# Side-chain changes in a minibinder against the NadR/Ttd14 AAA domain-containing protein

The target was the NadR/Ttd14 AAA domain-containing protein from Actinomycetes.

Target sequence: MTRRYILTGTPGAGKTSILRRLAQLGHAVVAEAATDVILGRQARGEDAPWTGATKASFIDEVVETQRRRQVAADPTGPGVCFFDRSPVCTHALAVYLGLPVCAALTAELDRIAAEHTYQRQVFFVRNLGFCQPTTTRRFDMAEA

Starting binder, the first incumbent: ERRYYRRVERPDGTATATGTEKDGIVTATITVERGDETRTQELTMPDEDAEILLEALVEALAQ

All structures and all statements about binding below came from computational prediction, not from laboratory measurement.

## T18R and T40L

This mutant carried two changes on binder strands. Thr18, on strand 2, had no lasting contact with the target. Thr40, on strand 4, only brushed the target's Asn127. Looking at T18R with T40L, the predicted binding verdict was unfavorable, and the incumbent stayed in place. Neither Arg18 nor Leu40 gained a steady target contact, and binder residues Val32 and Arg39 lost their contacts with target Phe130 and Asn127, respectively. A plausible reason is that Leu40 added greasy surface without a partner to cover it, though the two changes were not separated.

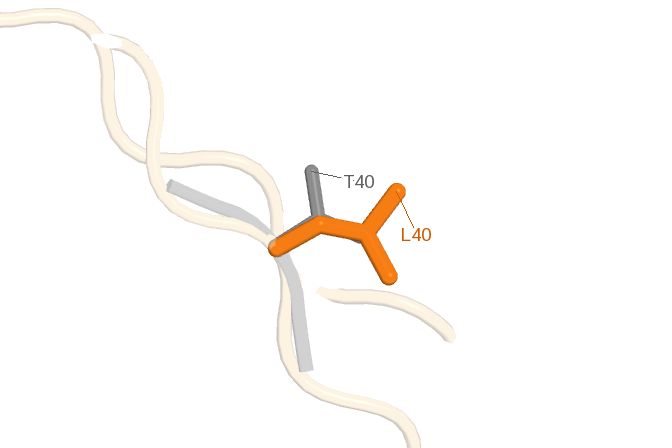
Close-up of T40L, with the old side chain gray, the new one orange and the target blue; the old binder is laid onto the new pose, and no target residue is close enough to be drawn. In every panel, a dashed line is a polar contact in that particular model; the text follows the consensus of the predictions, so the two can differ.

## P46F and L57M

Pro46, at the end of binder strand 4, rested against the target's Tyr5 and Gln121. Leu57, on the binder's helix, lightly touched target Leu22. P46F with L57M was predicted to leave the binder a much weaker one, so the incumbent was kept. The model gave no dependable placement for this mutant, so no new contacts can be described. The larger Phe46 may have been too bulky for the space that proline filled, but L57M was present too.

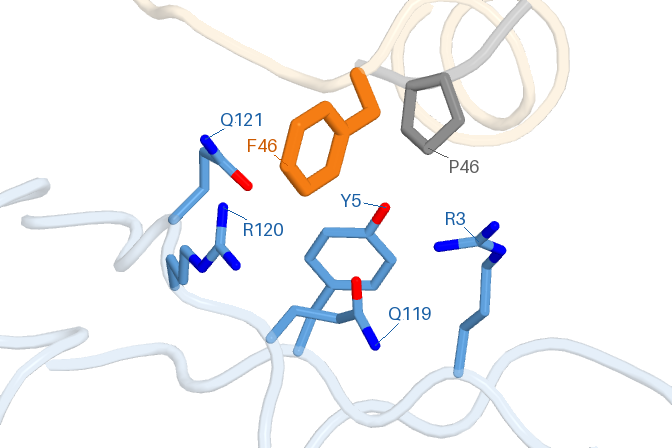
Close-up of P46F with target residues Arg3, Tyr5, Gln119, Arg120 and Gln121.

## L53R and A62Q

Leu53, on the binder's helix, sat among the target's Tyr5, Phe82 and Phe123. Ala62, near the end of that helix, grazed target Arg21. There was reason to expect, from the model, that L53R with A62Q made binding to the target much weaker. The incumbent was unchanged. The new side chains could not be placed reliably. The likely problem was a positive charge at position 53, where the surroundings were largely aromatic and offered it no evident acidic partner.

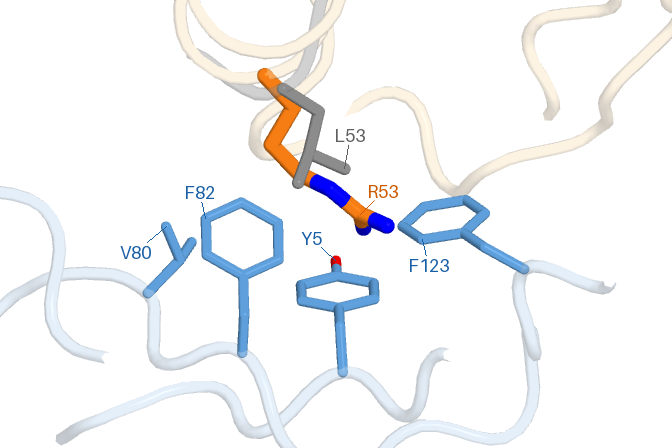
Close-up of L53R, laid onto the earlier design's pose, with target residues Tyr5, Val80, Phe82 and Phe123.

## R39S, A60T and A62M

Arg39, on binder strand 4, lay against the target's Asn127 and Phe130. On the helix, Ala60 nestled against target Arg21 and Leu22, while Ala62 made slight contact with Arg21. The computed comment on R39S, A60T and A62M was that they seemed to hurt binding badly, and the incumbent held. No trustworthy new contacts emerged. R39S removed a long side chain and A60T enlarged a small one; either could have disturbed the fit, and this mutant cannot say which did.

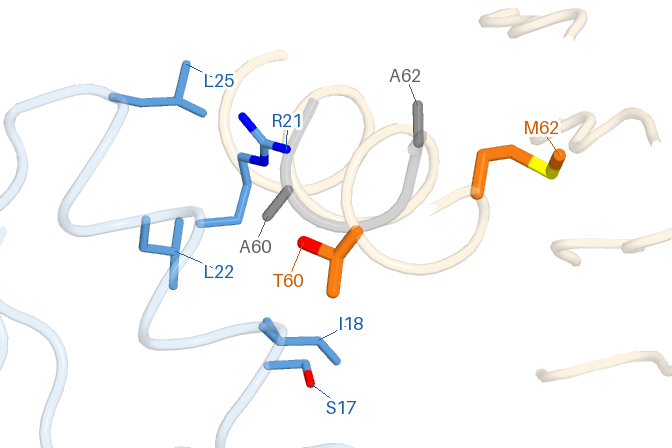
Close-up of A60T and A62M with target residues Ser17, Ile18, Arg21, Leu22 and Leu25.

## L53Q and A60S

This mutant again altered two helix positions of the incumbent: Leu53, against target Tyr5, Phe82 and Phe123, and Ala60, against target Arg21 and Leu22. Looking at L53Q with A60S, the modelled binding verdict was strongly unfavorable. The incumbent remained the reference. The prediction did not settle on a dependable arrangement. Gln53 carried no charge, yet its polar amide was probably still a poor replacement for leucine beside aromatic rings. The share owed to A60S is unknown.

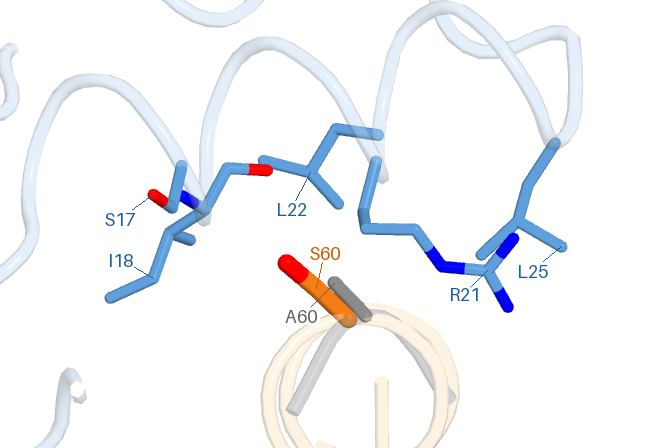
Close-up of A60S, laid onto the earlier design's pose, with target residues Ser17, Ile18, Arg21, Leu22 and Leu25.

## Q41D and E59W

Gln41, on binder strand 4, used its side chain to hydrogen-bond with the backbone of target Phe124 and Arg126, and it also lay against Leu128. Glu59, on the helix, lightly met target Arg21 and Leu25. Q41D with E59W was predicted to leave the binder far weaker, and the incumbent was retained. Its new contacts could not be resolved. Asp41 was shorter and charged, so it may have been unable to replace the glutamine's contacts; the bulky Trp59 is an equally open suspect.

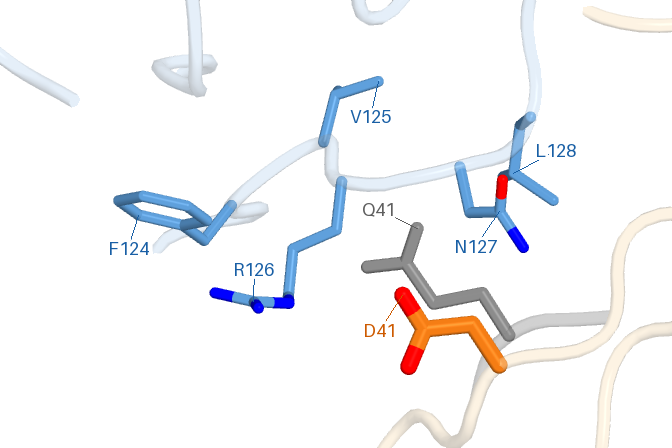
Close-up of Q41D, laid onto the earlier design's pose, with target residues Phe124, Val125, Arg126, Asn127 and Leu128.

## Q41M and A62S

Here Gln41, with the same side-chain hydrogen bonds to target Phe124 and Arg126, became methionine, and Ala62, which grazed target Arg21, became serine. There was reason to expect, on the computed evidence, that Q41M with A62S made binding to the target weaker. The incumbent was not replaced. Met41 kept only a faint contact with target Leu128, Ser62 had no steady contact, and the binder's Leu61 lost its hold on Leu128. Methionine's side chain could not supply the lost hydrogen bonds, which probably contributed.

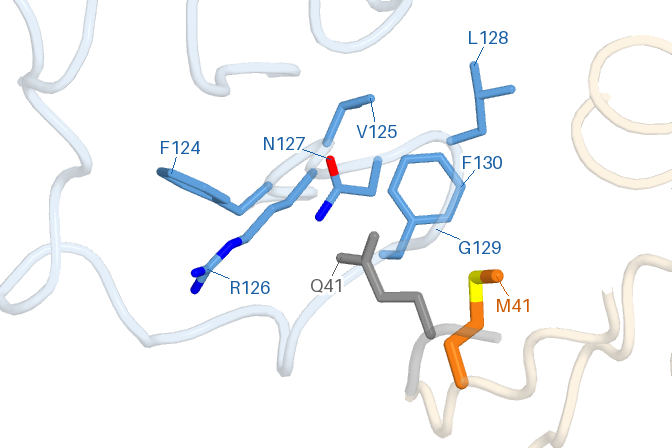
Close-up of Q41M with target residues Phe124, Val125, Arg126, Asn127, Leu128, Gly129 and Phe130.

## Q41E, T44I and A56S

Besides Gln41, with its hydrogen bonds to the target backbone, this mutant changed Thr44, a strand 4 residue lightly touching target Gln121 and Phe123, and Ala56, a helix residue set against His27 and Phe82. The computed comment on Q41E, T44I and A56S was that they seemed to hurt binding severely. The incumbent carried on. No reliable contacts were available for the new residues. Glu41 was close to glutamine in size, so its negative charge is a reasonable suspect, but the other two changes prevent a firm assignment.

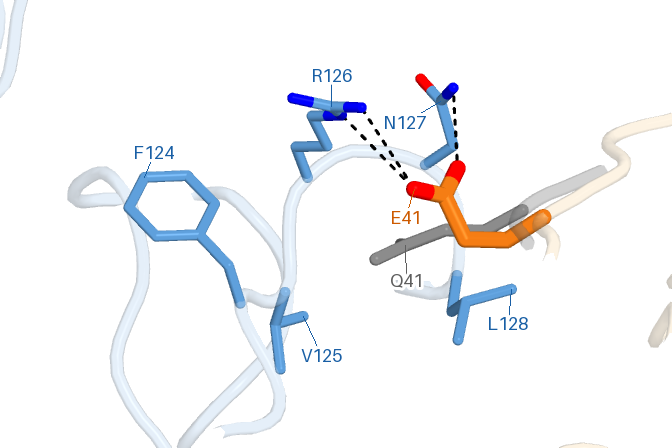
Close-up of Q41E with target residues Phe124, Val125, Arg126, Asn127 and Leu128.

## T18R and M45A

T18R appeared again at a strand 2 position without steady target contact, this time beside M45A. Met45, on binder strand 4, lightly touched the target's Gln121 and Phe123. Looking at T18R with M45A, the predicted binding verdict was heavily unfavorable, and the incumbent stood. The model offered no settled pose. Alanine removed most of methionine's nonpolar bulk, which may have left a gap near Phe123; the light original contact alone does not explain so large a loss.

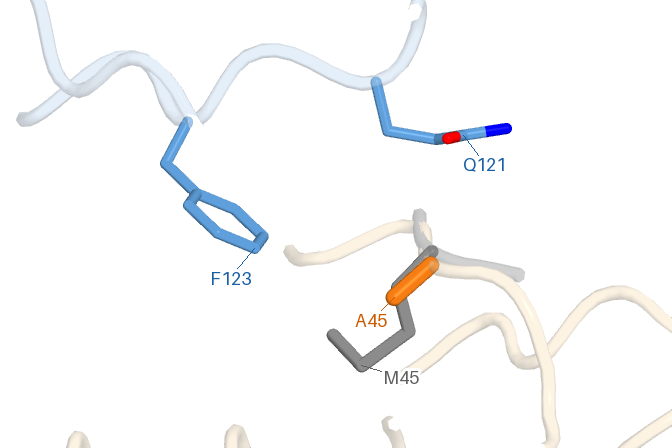
Close-up of M45A with target residues Gln121 and Phe123.

## T44A, E48Q and L53D

Thr44 made light contact with target Gln121 and Phe123. Glu48, in the loop before the helix, formed a salt bridge with target Arg3. Leu53 lay against Tyr5, Phe82 and Phe123. T44A, E48Q and L53D were predicted to leave a far weaker binder, and the incumbent was preserved. The altered side chains had no dependable positions. E48Q removed the charge needed for the salt bridge, while L53D put a charge among aromatic groups; both could plausibly have hurt.

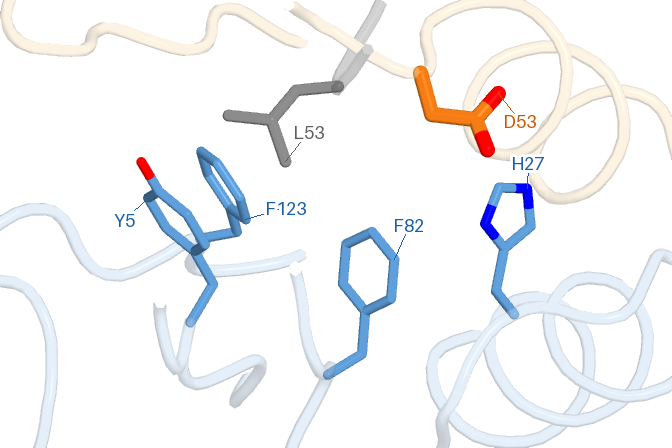
Close-up of L53D, laid onto the earlier design's pose, with target residues Tyr5, His27, Phe82 and Phe123.

## V32Y, E37V and R39N

Val32, on binder strand 3, and Glu37, on strand 4, both rested against target Phe130. Arg39 covered Phe130 and Asn127. There was reason to expect, from the prediction, that V32Y, E37V and R39N made binding to the target weaker, so the incumbent persisted. The binder moved. Tyr32's side chain bonded to the backbone of Arg126, and Gln41 found a new backbone partner in Val122, but Val37 and Asn39 made only slight contacts and Pro46 left Tyr5 and Gln121. The new hydrogen bonds apparently did not repay the lost packing.

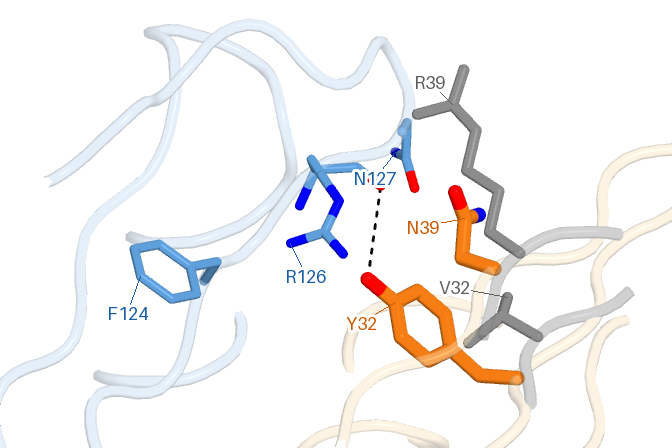
Close-up of R39N and V32Y, with the old binder laid onto the new pose and target residues Phe124, Arg126 and Asn127.

## V32A and D49E

Val32 again faced target Phe130. Asp49, in the loop before the helix, formed a salt bridge with Arg3 and a hydrogen bond with Tyr5. The computed comment on V32A with D49E was that they seemed to damage binding greatly, leaving the incumbent as it was. No firm replacement contacts could be read. Glu49 kept the negative charge but was longer, so the fit beside Arg3 and Tyr5 may have suffered. V32A also trimmed nonpolar bulk, and the two effects remain entangled.

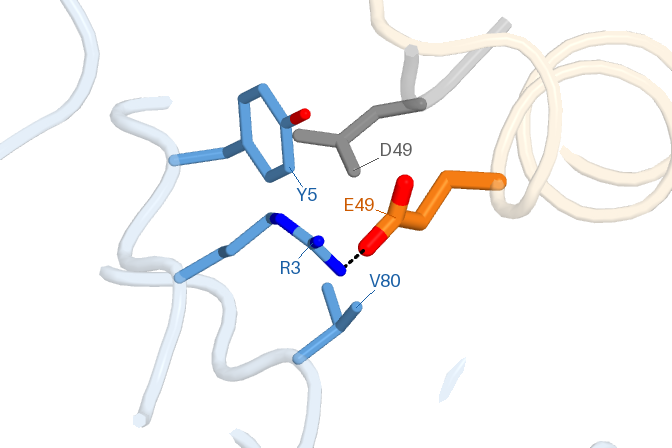
Close-up of D49E with target residues Arg3, Tyr5 and Val80.

## L53Y and E59T

Leu53 still sat against target Tyr5, Phe82 and Phe123, and Glu59 still lightly touched Arg21 and Leu25. Looking at L53Y with E59T, the modelled binding verdict was unfavorable, and the incumbent was kept. In a shifted pose, Tyr53 lay against target Ile18 and Phe123, and Thr59 against Arg21. Elsewhere, Gln41 lost its hydrogen bond to Phe124's backbone and Pro46 lost Tyr5. Tyrosine's added size and polar hydroxyl may have suited this nonpolar site poorly.

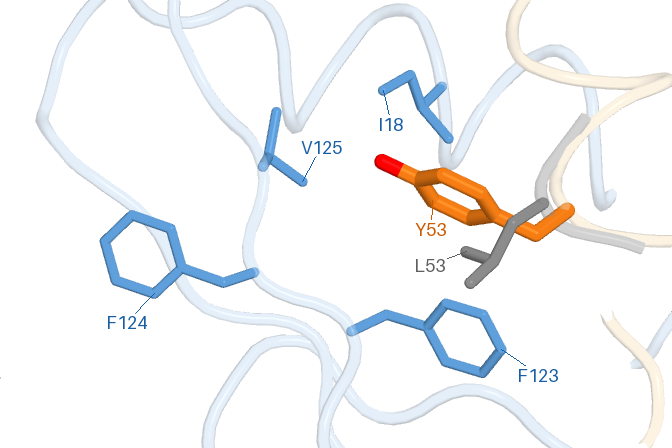
Close-up of L53Y, with the old binder laid onto the new pose and target residues Ile18, Phe123, Phe124 and Val125.

## E55R and L57A

Both changes lay on the binder's helix. Glu55 had no steady target contact, and Leu57 only touched target Leu22. E55R with L57A was predicted to leave a stronger binder, and this mutant became the incumbent, carrying both changes forward. Arg55 lay along target Leu25 and Ala57 against Ile18. The binder shifted: Thr40 gained a backbone hydrogen bond with Leu128, while Val32 and Arg34 let go of Phe130. The smaller Ala57 may have allowed a closer helix, though the contributions were not isolated.

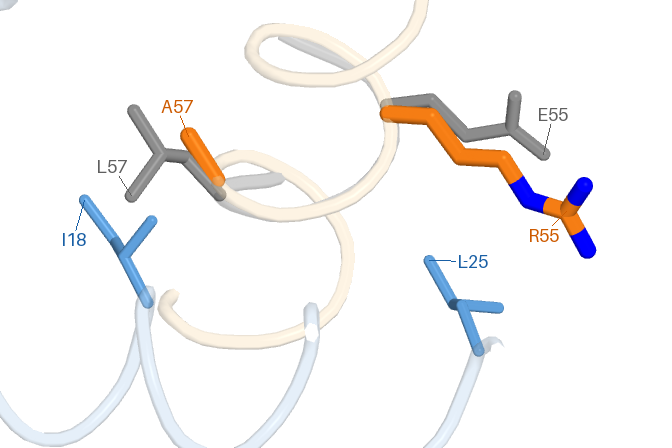
Close-up of L57A and E55R, with the old binder laid onto the new pose and target residues Ile18 and Leu25.

## E33A, P46A and L53E

In the new incumbent, Glu33 on strand 3 had no steady target contact, Pro46 met Tyr5, Gln121 and Phe123, and Leu53 lay against Phe123. There was reason to expect, by computation, that E33A, P46A and L53E made binding to the target much weaker. The incumbent, with Arg55 and Ala57, was unchanged. No dependable new contacts were obtained. A negative charge at position 53 was probably unwelcome beside Phe123, and P46A removed some packing surface as well.

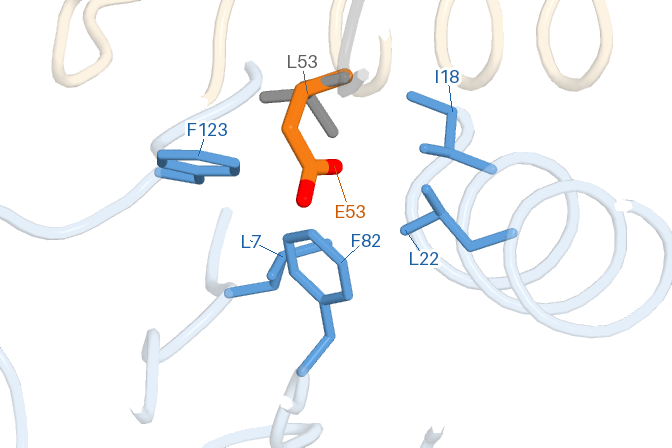
Close-up of L53E, laid onto the earlier design's pose, with target residues Leu7, Ile18, Leu22, Phe82 and Phe123.

## T40L and L53F

Thr40 now shared backbone hydrogen bonds with target Leu128 and Gly129 and lay against Leu128. Leu53 rested on Phe123. The computed comment on T40L with L53F was that they seemed to help binding, and both joined the incumbent. Leu40 kept the backbone bonds and added contact with Phe130; Phe53 reached Leu7, Ile18 and Leu22 as well as Phe123. The larger nonpolar side chains likely covered more of the target's nonpolar surface. Arg55 now lay near the like-charged Arg21, a possible small cost.

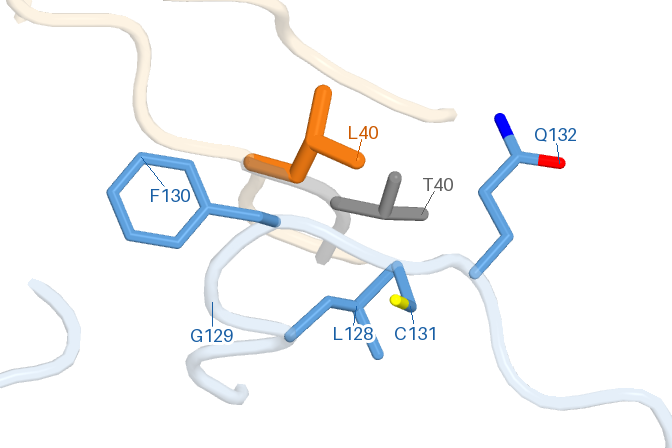
Close-up of T40L with target residues Leu128, Gly129, Phe130, Cys131 and Gln132.

## E37R, Q41V and E42R

All three changes lay on binder strand 4. Glu37 had no steady target contact. Gln41 lay against Ala13 and Asn127, with a side-chain hydrogen bond to Asn127's backbone. Glu42 paired with Arg126 through the backbone and a salt bridge, and also touched Leu128. Looking at E37R, Q41V and E42R, the predicted binding verdict was favorable, and all three entered the incumbent. Arg37 covered target Phe130, Val41 made only light contacts, and Arg42 kept its backbone bond and Leu128. The gain at Phe130 may have helped; the contacts do not explain why losing the salt bridge was tolerated.

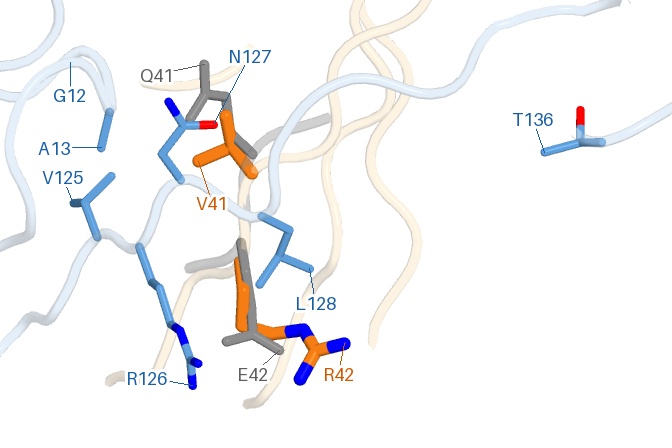
Close-up of E42R and Q41V with target residues Gly12, Ala13, Val125, Arg126, Asn127, Leu128 and Thr136.

## The overall best design

The last mutant was the best overall, and its predicted binding was far stronger than that of the starting binder. It combined E37R, T40L, Q41V, E42R, L53F, E55R and L57A.

Final binder: ERRYYRRVERPDGTATATGTEKDGIVTATITVERGDRTRLVRLTMPDEDAEIFLRAAVEALAQ

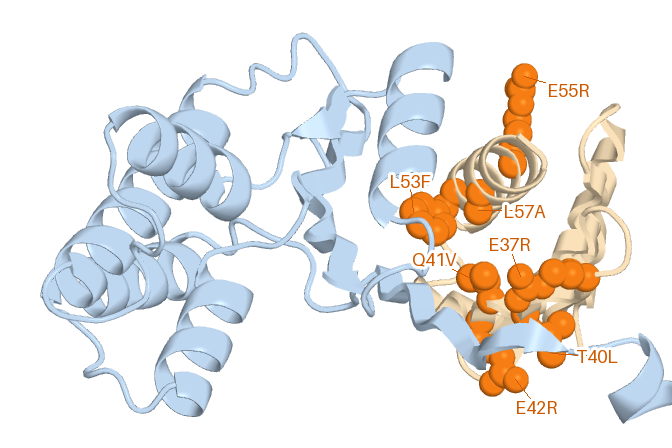
The whole final complex, with the target pale blue, the binder pale orange and the side chains that differ from the start shown as orange spheres.

## What this target wants from a binder

The predictions favored a nonpolar side chain at helix position 53, facing target Leu7, Ile18, Leu22, Phe82 and Phe123. Phenylalanine appeared in a better mutant; arginine, glutamine, aspartate, glutamate and tyrosine all appeared in worse ones, always with other changes. Nearby, small residues at 56, 57 and 60 fitted the final helix against the target.

Along strand 4, backbone pairing with the target's 124–131 stretch recurred in the final design. Leucine at 40 was favored only after the binder had shifted. Position 41 also depended on context: aspartate, glutamate and methionine accompanied losses in the early pose, whereas valine accompanied a gain later. Arginine at 37 offered cover for Phe130.

At the other edge, the predictions favored keeping Pro46 near Tyr5, and acids at 48 and 49 near Arg3. Replacing any of them coincided with large predicted losses, though never in isolation. The safest course was to avoid charge at 53, to avoid altering 46, 48 or 49 without cause, and to retest strand 4 choices whenever the pose moves.